Nanobody substitutions against a transposase IS200-like protein

The target is a transposase IS200-like domain-containing protein from Cyanobacteriota.

Target sequence: MQRNFTQLYLHCVWGTWNRLPLVTSDIQNIIYNAIAKQCRELGCTLIAIGGIENHVHLLTNFPPTLTISELIGKAKGSSSHLITHEIKPDSFFKWQGGYGAFTVSHQNIDQVANYIRNQAQHHSQKTLISDWET

Starting nanobody (VHH): QLQLVESGGGLVQAGGSLRLSCTASGSSDAMGWFRQGPGKEREFVASIWWIGGSTYYVDSVKGRFTISRDNAKNTLYLQMNSLKSEDTAVYYCAAGLFLGRGDADHWGKGTRVTVSS

Predicted structure:
């Protein structure tokens, strides 16, 4: 019998269909809670979730028996189904196909979590606006 | 809308070096370089994450090209050493959530690199 020790952390990112601003403030927490619930059901410990209106970042540990595509596929599917069938059935909501997934070392967990939690601030920043706007 | 402006392209002899720059008007989660040679599809060259600065390279440029980022200037660089004729291409700065198979959310206009034998 094999006994395993794992410290597996994954930073996932995916967007809305055509990057439309579909994750509106009135449903953002509902979407995030649905994703968090799915993570728990798959044996993951969610560390951080965040984003803006057109994308989601997820940081989680996960078990070695789970595929990345199953995690992200179920997170996307359960959240979109909830919105389209229960919360706002008369509104359009769709995730874009595809995702980014990146391993994270244990020592970098806090740094990545803070980046995810501050997504609105990150994407609102502008560089040298005078040089670009003139 | 995020704007990307490349510079630093030109004509160089094989074995030479060039440094490309790309200045962005705002922040993104990933930035990188793609290139398109004559009659070819656009291909991934290198990328860098905002967080932690992790870098990725296509195998053909590993050890010769170095991607880097100056977060204070929101400027992306590609240092290209030991250039070969097959590196001749239009090089595009790109930005997005992740930089996949020739896809990005935002593209620059490109800068031409020509490597003469």
């Amino acid at each position: 019998m094999q006994r395993n020790f794992t410290q597996l952390y994954l930073h996932c990112v995916w967007g809305t269909w055509n990057r439309l601003p579909l994750v509106t403030s009135d449903i953002q927490n509902i979407i995030y809670n649905a994703i968090a619930k799915q993570c728990r059901e798959l044996g993951c410990t969610l560390i951080a979730i965040g984003g803006i209106e057109n994308h989601v970042h997820l940081l989680t540990n996960f078990p070695p028996t789970l595929t990345i595509s199953e995690l992200i596929g179920k997170a996307k599917g359960s959240s979109s189904h909830l919105i389209t069938h229960e919360i706002k059935p008369d509104s359009f909501f769709k995730w874009q196909g595809g995702y980014g997934a990146f391993t994270v070392s244990h020592q970098n967990i806090d740094q990545v979590a803070n980046y995810i939690r501050n997504q609105a601030q990150h994407h609102s920043q502008k560089t040298l606006i005078s040089d670009w706007e003139t | 809308q995020l704007q990307l402006v490349e510079s630093g392209g030109g004509l160089v002899q094989a074995g030479g070096s060039l440094r490309l720059s790309c200045t962005a008007s705002g922040s993104s989660d990933a930035m990188g370089w793609f290139r398109q040679g004559p009659g070819k599809e656009r291909e991934f060259v290198a990328s860098i994450w905002w967080i932690g600065g992790s870098t990725y390279y296509v195998d053909s440029v590993k050890g010769r090209f170095t991607i880097s980022r100056d977060n204070a200037k929101n400027t992306l660089y590609l240092q290209m050493n030991s250039l070969k004729s097959e590196d001749t291409a239009v090089y595009y700065c790109a930005a997005g959530l992740f930089l996949g198979r020739g896809d990005a959310d935002h593209w620059g206009k490109g800068t031409r690199v020509t490597v003469s034998s």

All structures and outcomes here are computed predictions, with nothing measured in a lab.

Grafting p.Asp105Glu onto the starting nanobody (numbered sequentially along each chain) loosens its predicted grip on the target. Binder Asp105 forms a salt bridge with target Arg19, whereas the variant cannot be placed reliably. Glutamate keeps the charge, so its extra methylene may put the carboxylate out of position. The starting design remains the parent, meaning the best design so far.

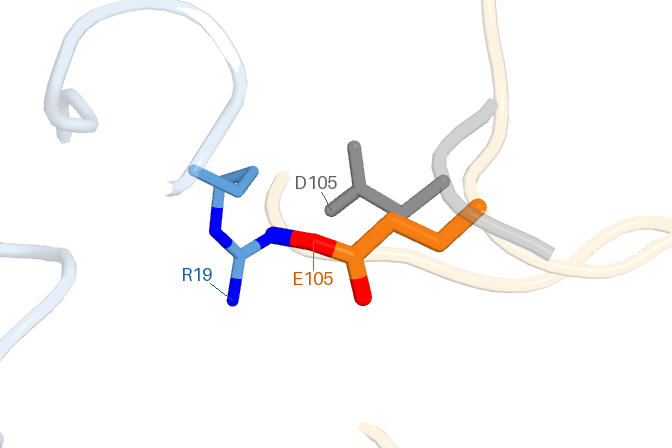
The p.Asp105Glu site, with the old side chain in gray, the new one in orange and target Arg19 in blue. Throughout, dashed lines are the polar contacts of just the one model drawn; only those that persist from model to model count as bonds in the text.

Per the model, p.Ser27Asn probably boosts affinity for the target. Serine only rests against target His122. Asparagine keeps that contact and adds hydrogen bonds to the His122 backbone and to target Gln125, suggesting that its amide reaches partners the short hydroxyl cannot. This variant becomes the parent.

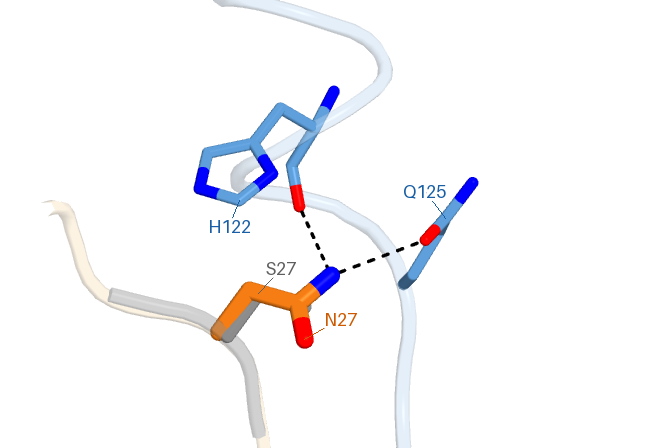
The p.Ser27Asn site with target His122 and Gln125.

With p.Leu97Phe in place, predicted binding falls. Leucine lies against target Val13, Arg19 and His55. Phenylalanine retains these and also touches target Trp14 and Gly15, while binder Asp29 gains a hydrogen bond to target His55. The added contacts do not explain the loss, though the rigid ring may fit less comfortably. Leucine stays.

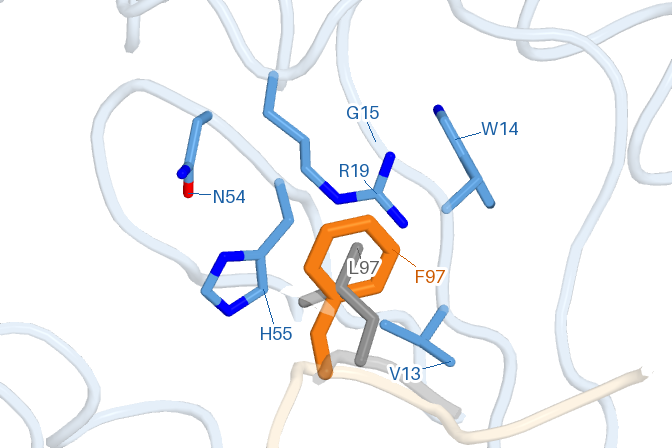
The p.Leu97Phe site with target Val13, Trp14, Gly15, Arg19 and His55.

The p.Leu97Pro variant's modelled engagement with the target likely fades sharply. No dependable arrangement of the complex emerges. Proline shortens the hydrophobic side chain and restricts the backbone, which may distort the binding loop. The parent is unchanged.

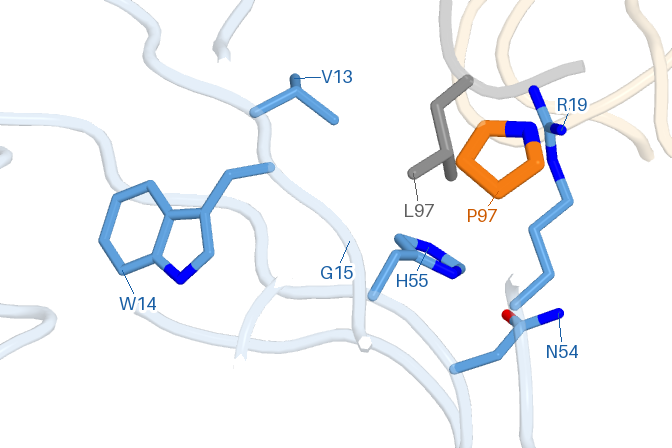
The p.Leu97Pro site with target Val13, Trp14, Arg19 and His55.

Grafting p.Trp49Gln onto the parent greatly improves its predicted grip. Tryptophan contacts target His11 and Phe102, while glutamine touches only Phe102. Binder Gln3, Val5 and Ser25 also lose their contact with target Trp132. Lost contacts alone cannot account for a gain, but removing the bulky indole may let the nanobody settle into a better orientation. The new parent carries both Asn27 and Gln49.

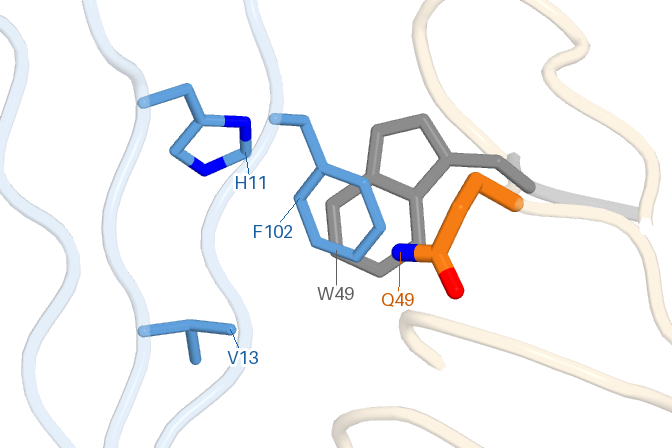
The p.Trp49Gln site with target His11, Val13 and Phe102.

Per the model, p.Asp29Tyr probably lowers affinity a great deal. In the parent, aspartate sits against target His57 and hydrogen-bonds to target His57, Tyr115, Gln119 and His123. The variant has no trustworthy placement, plausibly because a large phenol cannot replace a compact carboxylate among these polar groups. Aspartate is kept.

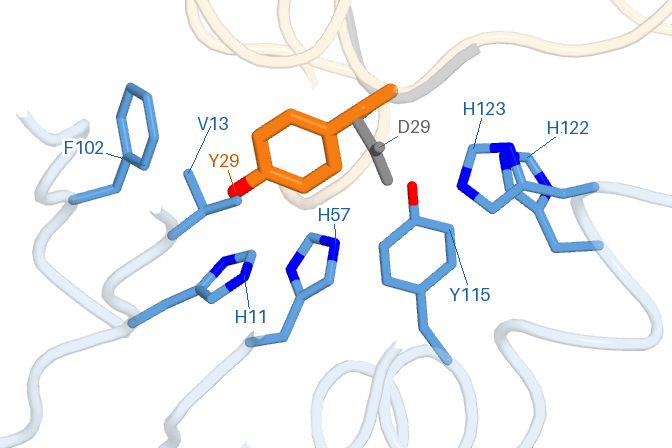
The p.Asp29Tyr variant laid onto the parent's pose, with target His57, Tyr115, His122 and His123.

With p.Asn27Ser in place, computed binding falls. This trial restores the original serine, which still touches target His122 but gives up the hydrogen bonds to its backbone and to target Gln125. The amide therefore seems useful alongside binder Gln49 too, and it stays.

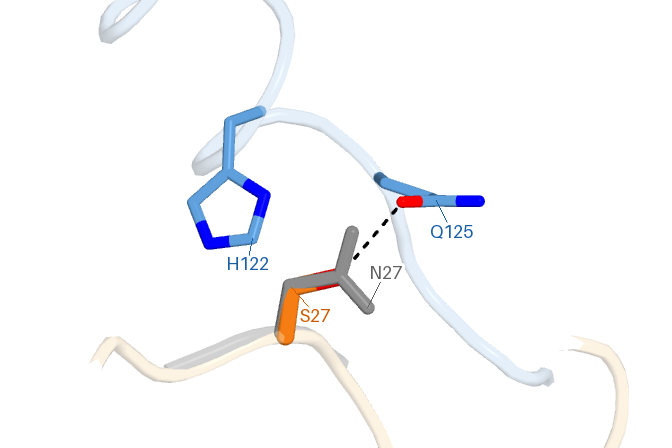
The p.Asn27Ser site with target His122 and Gln125.

The p.Phe98Ile variant's predicted engagement likely fades a great deal. Both side chains contact target Val13, Tyr99 and Gly100, so the partners alone offer no explanation. A flat ring may cover the surface around a glycine better than a branched aliphatic group can. The parent keeps phenylalanine.

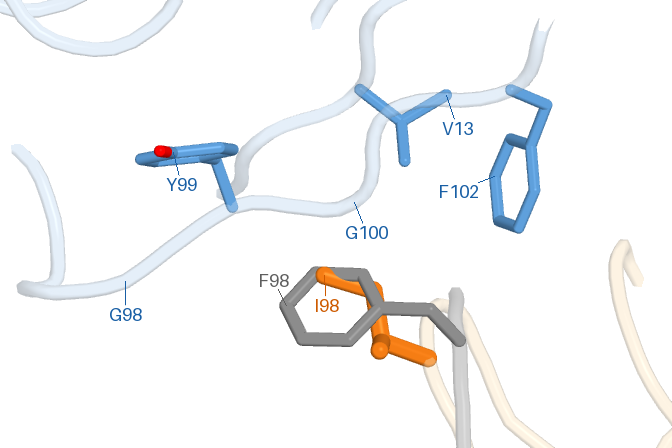
The p.Phe98Ile site with target Val13, Tyr99 and Gly100.

Putting p.Asp29Gln into the parent greatly loosens its modelled grip, and the position of the nanobody becomes uncertain. Glutamine can form hydrogen bonds, but it is longer than aspartate and uncharged. Polarity alone appears insufficient for the network around target His57 and His123, and the substitution is dropped.

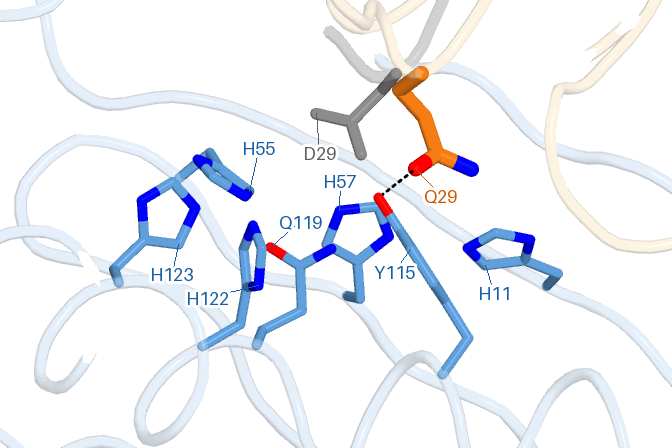
The p.Asp29Gln site with target His57, Tyr115, Gln119 and His123.

Per the model, p.Gln49Ile probably lowers affinity steeply. Glutamine leans on target Phe102, while the isoleucine variant yields no convincing complex. Being smaller than tryptophan is evidently not enough, and the polar tip or flexible, unbranched stem of glutamine may matter. Glutamine is retained.

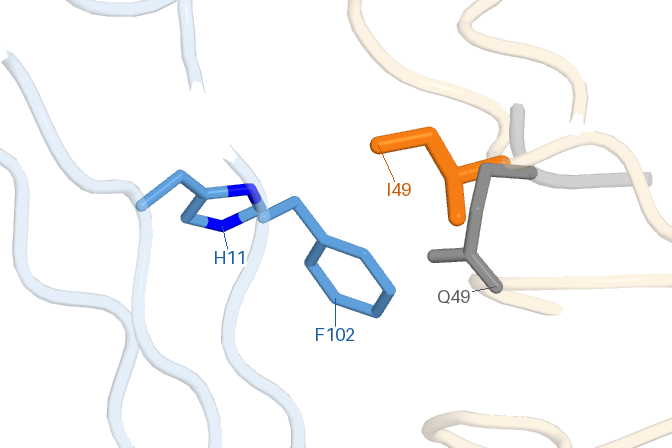
The p.Gln49Ile site with target His11 and Phe102.

With p.Ile51Tyr in place, predicted binding falls sharply. Isoleucine nestles against Gln111, Val112 and Tyr115 on a target helix. Tyrosine keeps the latter two, loses Gln111, and both touches and hydrogen-bonds to target His11. The new bond apparently cannot make up for a poorer fit against the helix, so the parent stands.

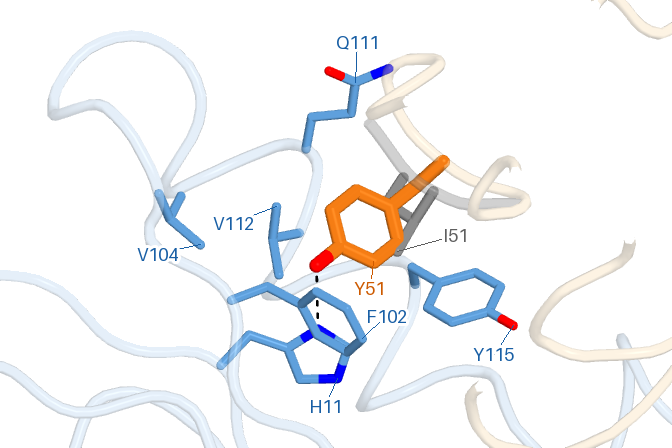
The p.Ile51Tyr site with target His11, Gln111, Val112 and Tyr115.

The p.Ile51Gln variant's computed engagement likely fades severely, leaving no reliable structure to inspect. An amide is probably a poor match for target Val112 and the ring of target Tyr115. Together with the tyrosine trial, this suggests a preference for a compact nonpolar side chain. Isoleucine stays.

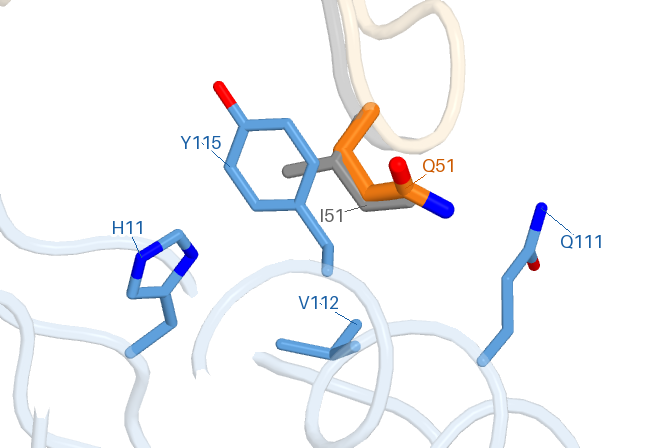
The p.Ile51Gln site with target His11, Gln111, Val112 and Tyr115.

Grafting p.Asp103Glu onto the parent leaves its predicted grip about the same. Neither acid makes a lasting contact with the target, which may be why the extra length is tolerated. With no clear gain, the substitution is not carried forward.

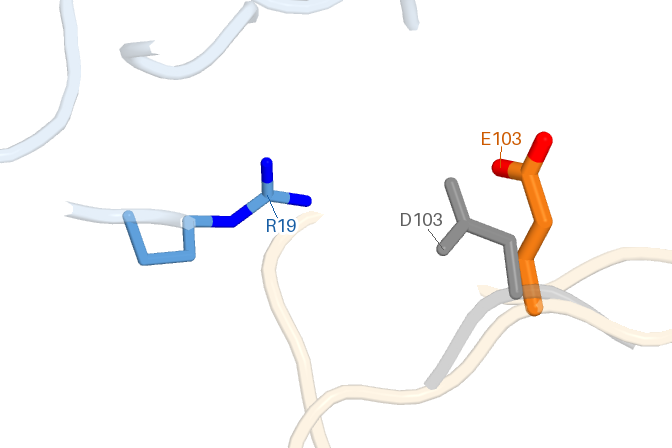
The p.Asp103Glu site with target Arg19.

Per the model, p.Asp29His probably lowers affinity by a wide margin, and how the variant would dock is unclear. Imidazole is bulkier than a carboxylate and mostly neutral, so it probably cannot reproduce the bonds to target His57, Tyr115, Gln119 and His123. The parent is retained.

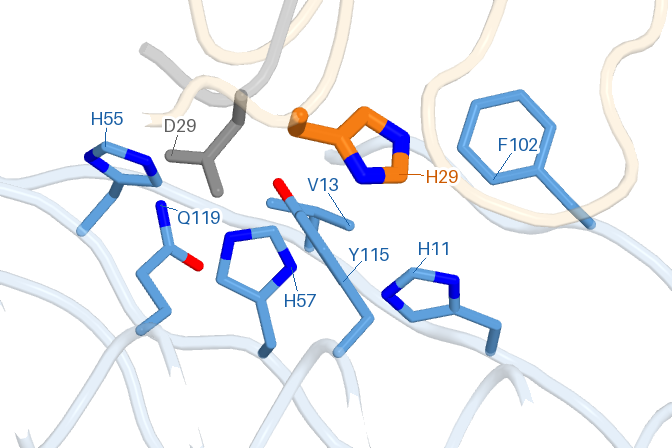
The p.Asp29His site with target His55, His57, Tyr115 and Gln119.

With p.Asp103Trp in place, expected binding falls steeply, and no well-defined complex is predicted. The aspartate has no stable target partner to lose, so contacts do not explain this. Since glutamate is tolerated, a negative charge or a modest size may help maintain the binder's loop. Aspartate remains.

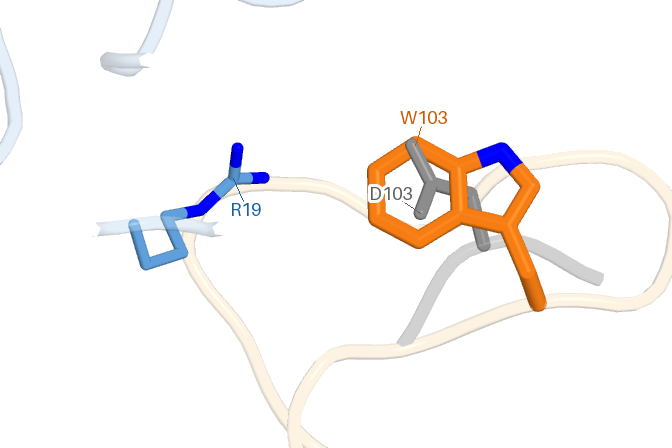
The p.Asp103Trp site with target Arg19.

The p.Asp29Met variant's modelled engagement likely fades drastically, and its placement is unreliable. Methionine is flexible but largely nonpolar. Like tyrosine, glutamine and histidine here, it lacks the short, charged group that the target's polar cluster appears to need. It is not kept.

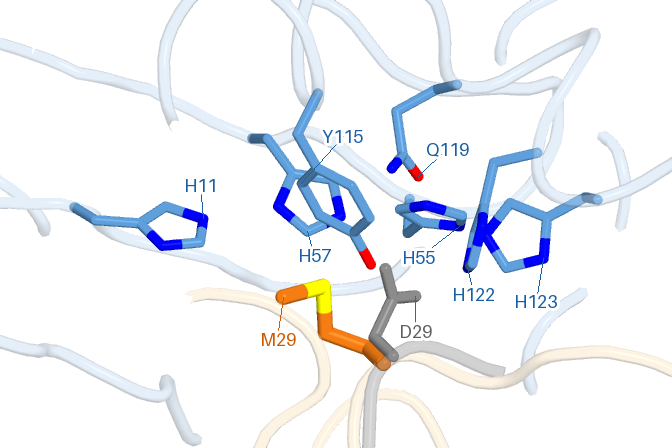
The p.Asp29Met variant laid onto the parent's pose, with target His57, Tyr115, Gln119 and His123.

The best design overall carries p.Ser27Asn and p.Trp49Gln: QLQLVESGGGLVQAGGSLRLSCTASGNSDAMGWFRQGPGKEREFVASIQWIGGSTYYVDSVKGRFTISRDNAKNTLYLQMNSLKSEDTAVYYCAAGLFLGRGDADHWGKGTRVTVSS

It is predicted to bind far better than the starting nanobody, with moderate confidence in the modelled interface. In this complex, binder Ser25 shares a backbone hydrogen bond with target Thr127, and binder Asn74 also hydrogen-bonds to that residue. No trial tests either contact directly.

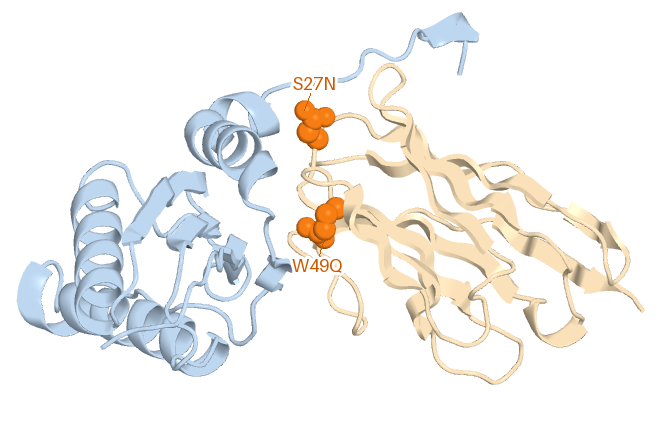
The whole final complex, with the target in pale blue, the binder in pale orange and the binder's Asn27 and Gln49 side chains as orange spheres.

Against this target, the predictions favor a closely matched polar anchor with hydrophobic packing around it. The anchor is binder Asp29, whose short carboxylate meets target His57, Tyr115, Gln119 and His123. Binder Asn27 supplies an amide for target His122 and Gln125, and binder Asp105 a short acid for target Arg19. For packing, they favor compact binder Ile51 against the target helix, aliphatic binder Leu97 by target Val13 and His55, and aromatic binder Phe98 over target Tyr99 and Gly100. Binder Trp50 also contacts target Tyr115 and His122, but is untested. Next to target Phe102, binder position 49 does much better with glutamine than with tryptophan or isoleucine.

On the binder, the predictions argue against replacing Asp29, lengthening Asp105, or using serine at 27, tyrosine or glutamine at 51, phenylalanine or proline at 97, isoleucine at 98, or tryptophan at 103. They appear to reward side chains of matching size and chemistry more than ones that simply touch more of the target.